Client: The target is a DUF5675 domain-containing protein: MWKLIRTTVSDDKKAVTGLLYLNEGFVCYTLERVGKMIPVGSYRIEVSVSPSFTKKRGKKTYLPLLYNDDVPASRGIRIHCGNTYKDSVGCVLVGMDSKPMAGTLIDSMKAEEMVTHLMNNNDGYLAIFDGAISLPSLNK

The starting nanobody, numbered sequentially: QVQLQESGGGLVQPGGSLRLSCAASGTILSIASLGWYRQAPGKERELVASIASLGYTTYAESVEGRFTISRDNVKNTLYLQMNSLKPEDTAMYYCRDRLYRSWGQGTQVTVSS

Computed backbone of the complex, before any changes:
Amino acid sequence: MWKLIRTTVSDDKKAVTGLLYLNEGFVCYTLERVGKMIPVGSYRIEVSVSPSFTKKRGKKTYLPLLYNDDVPASRGIRIHCGNTYKDSVGCVLVGMDSKPMAGTLIDSMKAEEMVTHLMNNNDGYLAIFDGAISLPSLNK
Amino acid sequence: QVQLQESGGGLVQPGGSLRLSCAASGTILSIASLGWYRQAPGKERELVASIASLGYTTYAESVEGRFTISRDNVKNTLYLQMNSLKPEDTAMYYCRDRLYRSWGQGTQVTVSS
């Protein structure tokens, strides 16, 4: 079972970093954009072709797609590489390491390749939790 | 809490080999996400190799084909086999559970003639 635990809000209050687990084992760090994050809950995982990343990269690109009744597949919320909150409008960014207070990820392409491989071979659901963190109380 | 201790560094000639060891306690190594990192003088620390809980490995481009990360779950030990060493591999090497932020003392690898 996949779990994402949100743990830290960056100094500038723009990014939330977290921890991604598979079956109690830590996999990588995550980063999401404050004000764009998908709700706490359970999401189906489907590794499929991303049209936008296929166009951007010039080759067929497979990425995990996350969806449930509240966040339909048509929203295109995926897990992919990126360094800061600016690379996300709802998608979950992944990195081999993170600087939580700076709101950045490290080696994000390596993490995307690893997570896509693991999710393609261990599909099912991702449970997303807010950890014991102080999220901004103002709606954005 | 995971406790990791590095060993196996030393002075070696170019083209030589070393095997770094990392003794672990406080976790089941087979499910941990582990990495070897290095820091050369004047540079930031970089991830050299990682091994995930299901055995998925990654390598920095500069070491791929020369270095091999592995673990022995019976001895609870992480290894880095370093072959075809180059002067550019000279650095302090650290093993790390990728979840924890603290760094140990590391083990020095020096490649010079």

How does it sit?

Consultant: Every structure and binding effect here is computed, not measured. In the nanobody's CDR3, Arg98 hydrogen-bonds to the target's strand backbone, Leu99 rests on Leu19 and Phe26, and Arg96 and Arg101 form salt bridges with target Asp97. In CDR2, Tyr56 lies against the target's helical Met114 and His117. We call the best design so far the parent, and every mutation is on the nanobody.

Client: Take glutamine in place of Ser50, phenylalanine in place of Tyr56 and isoleucine in place of Thr58. Ser50 and Thr58 only graze target Met96. How's binding affected?

Consultant: Negatively, by prediction, with no reliable pose. The missing tyrosine hydroxyl or crowding near Met96 could be responsible.

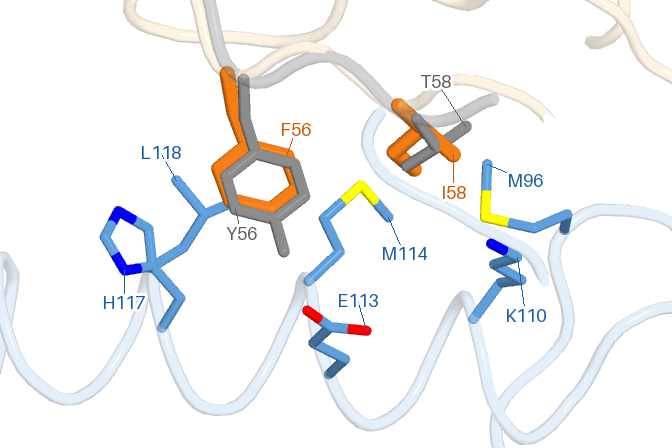
Phenylalanine at 56 and isoleucine at 58 near target Met96, Met114 and His117, with old side chains gray, new ones orange and target residues blue. Only one of the repeated predictions is pictured each time, with dashes for its possible hydrogen bonds; only those that persist from model to model count as bonds in the text.

Client: Consider serine in place of Thr58, near target Met96, and isoleucine in place of Arg98, which bonds to target Val27, Tyr29 and Met96. Is that a gain-of-binding design?

Consultant: No, it is predicted to lose binding, and its placement is uncertain. Isoleucine's side chain cannot donate arginine's hydrogen bonds, a plausible cause.

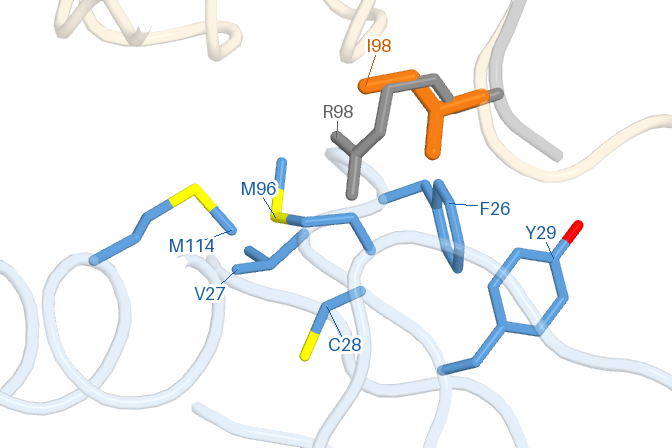
Isoleucine at 98, overlaid on the parent's pose, beside target Val27 and Met96.

Client: Pair isoleucine in place of that same Arg98 with serine in place of Ala32, which has no steady contact. Does this retain, exceed or fall short of the parent's binding?

Consultant: It falls short in the prediction, without a dependable pose. Two losses sharing a mutation cast suspicion on removing Arg98.

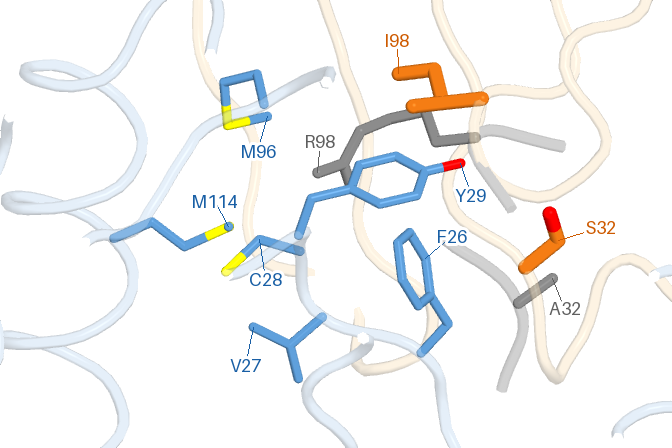
Isoleucine at 98 and serine at 32, with target Phe26, Val27 and Met96.

Client: Try threonine in place of Ile28, alanine in place of Ser33 and isoleucine in place of Ser53. Ile28 has no lasting contact, Ser33 meets target Phe26, and Ser53 brushes target Gly25. Does complementarity improve?

Consultant: Yes, predicted binding improves, and this becomes the parent. Thr28 stays clear, Ala33 still meets Phe26, and Ile53 packs against target Leu22, which the nanobody's Leu54 relinquishes. Nonpolar side chains probably suit this greasy patch, though no single mutation can take credit.

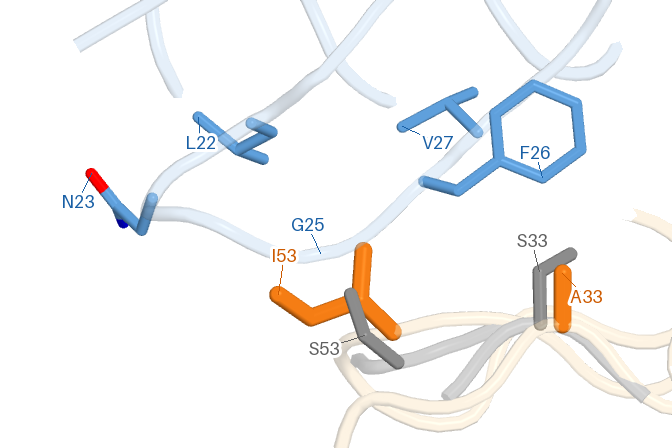
Isoleucine at 53 and alanine at 33 beside target Leu22 and Phe26.

Client: Rate aspartate in place of Tyr56, on the target helix, with isoleucine in place of Arg98, on the strands: helps, hurts or neutral?

Consultant: It hurts predicted binding badly, and no clear pose emerges. Losing ring packing and hydrogen bonds together likely weakens both areas.

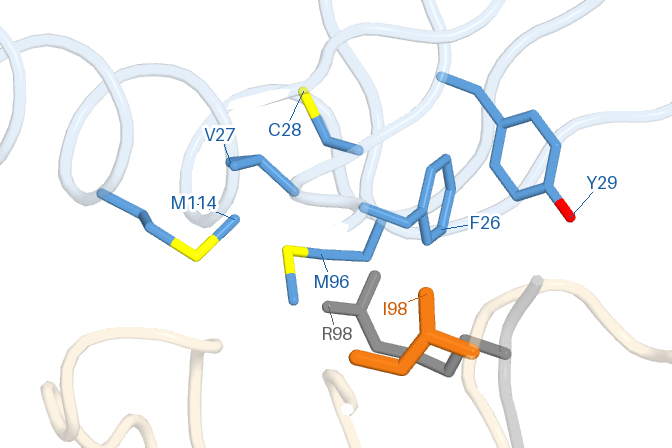
Isoleucine at 98 near target Val27 and Met96, superimposed on the parent's pose.

Client: How's binding affected by aspartate in place of Thr58, glutamine in place of Arg98 and arginine in place of Leu99? Thr58 skims target Met96, Arg98 holds the strand backbone, and Leu99 covers target Leu19 and Phe26.

Consultant: Very negatively, as modelled, leaving the pose unresolved. Glutamine can hydrogen-bond but lacks arginine's reach and charge, which may matter, though either companion could contribute.

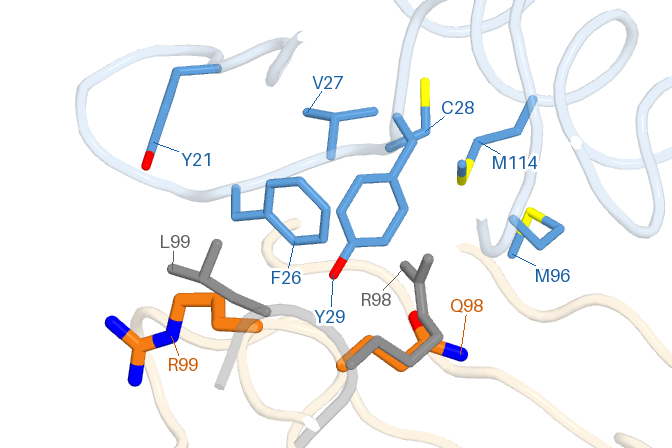
Glutamine at 98 and arginine at 99 in the parent's pose, near target Tyr21, Phe26 and Met96.

Client: Should isoleucine in place of Thr28, which makes no steady contact, plus arginine in place of Leu99, on target Leu19 and Phe26, count as a gain of binding?

Consultant: Yes, it gains predicted binding and is the new parent. Arg99 keeps that packing and the backbone bond to target Tyr29, and adds a hydrogen bond to target Tyr21. Its long stem seems to substitute for leucine while its tip reaches further. The restored Ile28 makes no steady contact, so Arg99 is the likelier contributor, and the previous loss probably came from its companions.

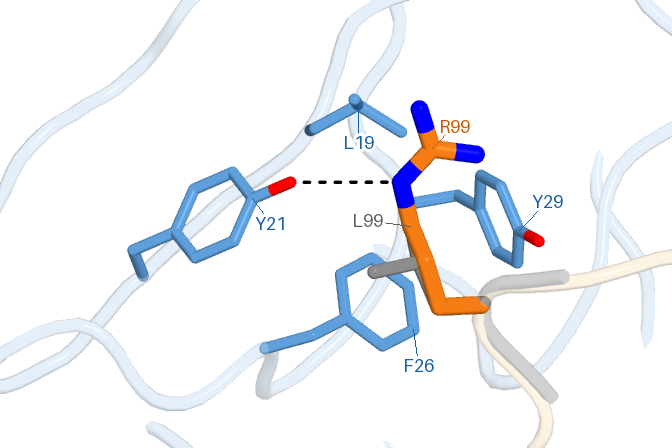
Arginine at 99 among target Leu19, Tyr21, Phe26 and Tyr29.

Client: Take methionine in place of Leu54, serine in place of Tyr56 and glutamine in place of Tyr59. The originals touch target Leu118, Met114 with His117, and, faintly now, Lys110, respectively. Does this match, exceed or fall short of the parent?

Consultant: Its computed binding falls far short, with no trustworthy placement. Serine is probably too small to cover the helix, though all three mutations disturb that face.

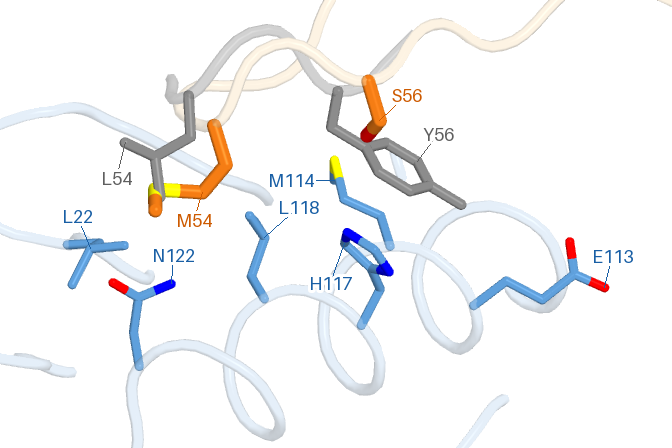
Methionine at 54 and serine at 56, laid on the parent's pose, by target Met114, His117 and Leu118.

Client: Does complementarity improve with arginine in place of both Ser50 and Tyr56, and phenylalanine in place of Tyr59? Tyr56 rests on the helix, while the others barely reach target Met96 and Lys110.

Consultant: No, predicted binding worsens sharply, and the pose is in doubt. Two bulky positive charges may sit poorly beside the target's methionines.

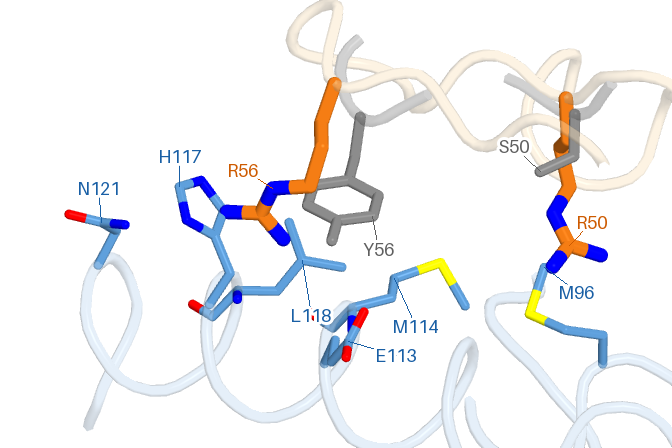
Arginines at 50 and 56 near target Met96, Met114 and His117, overlaid on the parent's pose.

Client: Rate lysine in place of Arg98, the link to the target backbone, with tyrosine in place of Arg99, the partner of target Tyr21.

Consultant: It hurts greatly, by prediction, and finds no convincing pose. Lysine keeps the charge but lacks arginine's forked hydrogen-bonding tip, and a rigid ring may not fit at 99.

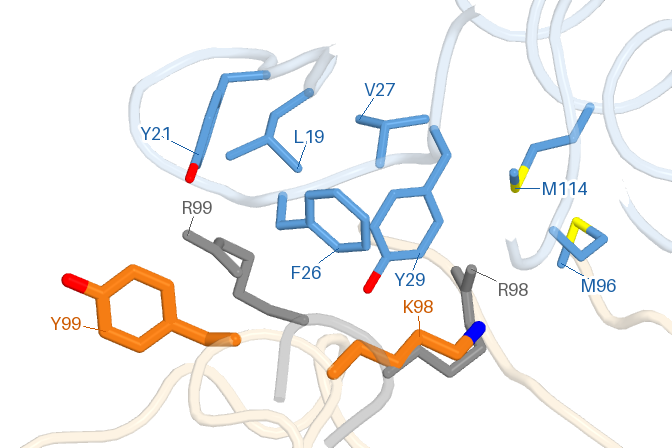
Lysine at 98 and tyrosine at 99 in the parent's pose, with target Tyr21, Phe26 and Met96.

Client: How's binding affected by arginine in place of Tyr59 and phenylalanine in place of Tyr100? These only brush target Lys110 and Tyr29, respectively.

Consultant: Very negatively, in the prediction, with no settled pose. Such light contacts don't explain the loss.

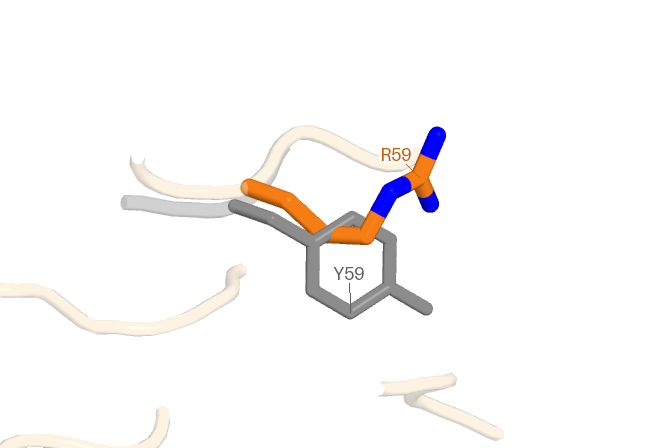
Arginine at 59, with no target residue close enough to draw.

Client: Consider serine in place of Ala52, valine in place of Ile53 and leucine in place of Tyr56. Ala52 grazes target Met114, Ile53 meets target Leu22, and Tyr56 covers the helix. Is that a gain?

Consultant: No, it is expected to lose much binding, and cannot be placed confidently. The smaller side chains at 53 and 56 may leave gaps despite being nonpolar.

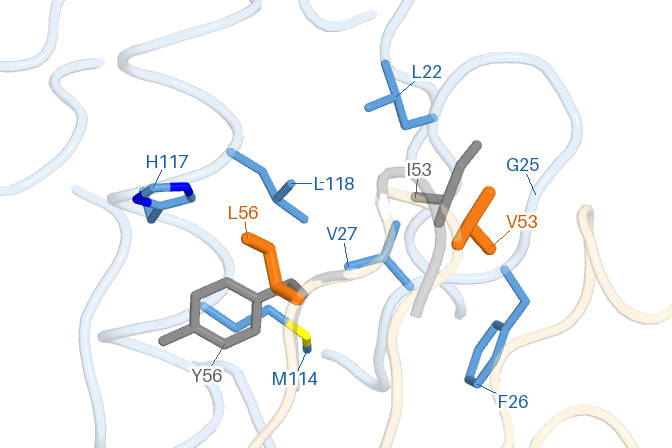
Valine at 53 and leucine at 56, superimposed on the parent's pose, near target Leu22, Met114 and His117.

Client: Try tyrosine in place of both Ile31 and Arg99, and asparagine in place of Tyr100. Ile31 lies on target Glu24 and Gly25, Arg99 bonds to target Tyr21, and Tyr100 skims target Tyr29. Does it retain, exceed or fall short of the parent's binding?

Consultant: It falls far short, as computed, with an unreliable pose. Rings at 31 and 99 might crowd the strands, but their effects can't be separated.

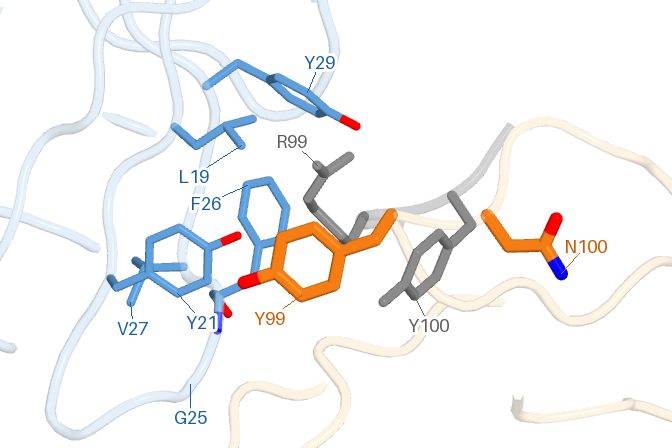
Tyrosine at 99 and asparagine at 100 in the parent's pose, beside target Tyr21, Phe26 and Tyr29.

Client: Does complementarity improve with leucine in place of Ile31, threonine in place of Ala52 and proline in place of Arg99? The first two adjoin target Gly25 and Met114, respectively, and Arg99's backbone bonds to target Tyr29.

Consultant: No, modelled binding worsens greatly, and no firm pose results. Proline lacks a backbone NH and constrains the loop, so it may disrupt that bond.

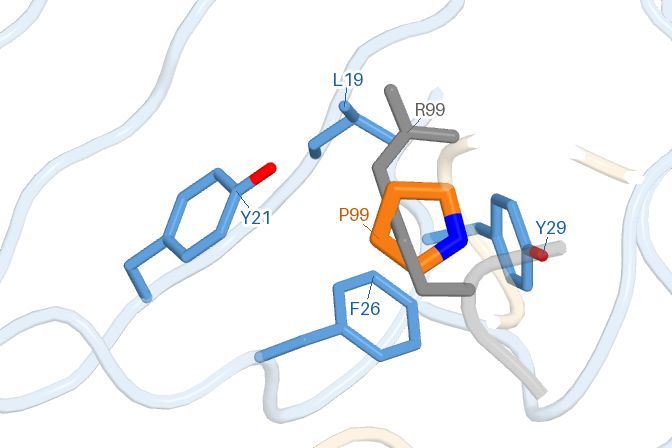
Proline at 99 with target Leu19, Tyr21, Phe26 and Tyr29.

Client: Rate methionine in place of Ile31, asparagine in place of Tyr56 and lysine in place of Arg98. The originals meet target Glu24 and Gly25, the helix, and the strand backbone, respectively.

Consultant: It hurts predicted binding severely, leaving the placement unclear. Losing the ring and the arginine together is again a plausible cause.

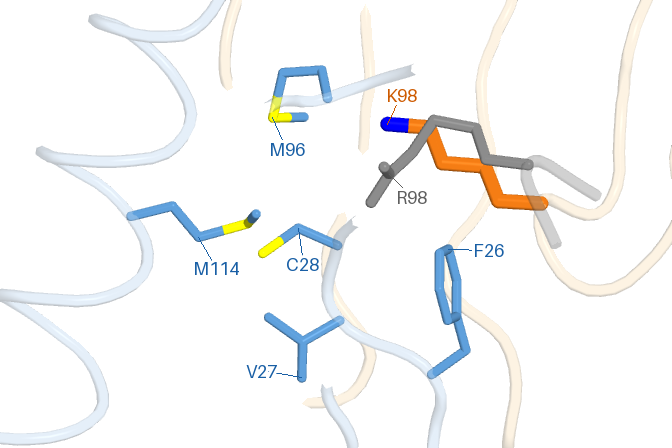
Lysine at 98, laid on the parent's pose, near target Val27 and Met96.

Client: Which design comes out best?

Consultant: The parent carrying Ala33, Ile53 and Arg99: QVQLQESGGGLVQPGGSLRLSCAASGTILSIAALGWYRQAPGKERELVASIAILGYTTYAESVEGRFTISRDNVKNTLYLQMNSLKPEDTAMYYCRDRRYRSWGQGTQVTVSS

It is predicted to bind far better than the start, with a moderately confident interface.

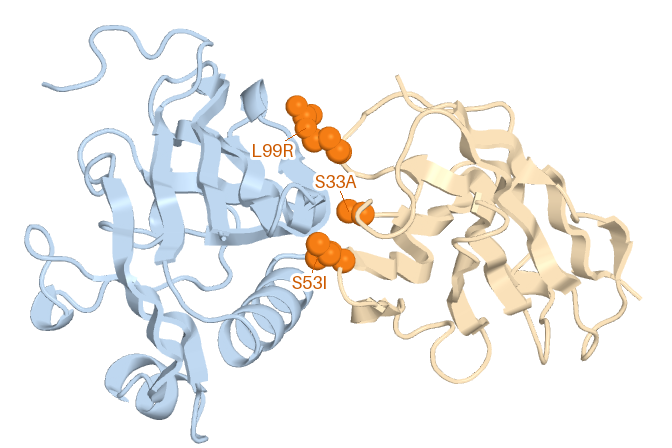
The whole final complex, target pale blue and nanobody pale orange, with side chains that differ from the start as orange spheres.

Client: What does this target want from a binder?

Consultant: The predictions favor arginine at 98 to bond to the target's Val27 and Met96 backbone, and at 99 to cover Leu19 and Phe26 while reaching Tyr21. They favor tyrosine at 56 against the helix, and nonpolar side chains at 33 and 53 by target Phe26 and Leu22. The nanobody's Ile31, Leu47 and Leu54 add packing, and its Arg96 pairs with target Asp97.

They disfavor replacing Tyr56 or Arg98, even conservatively, and putting tyrosine or proline at 99. Those mutations always come with others, so each warning is an inference.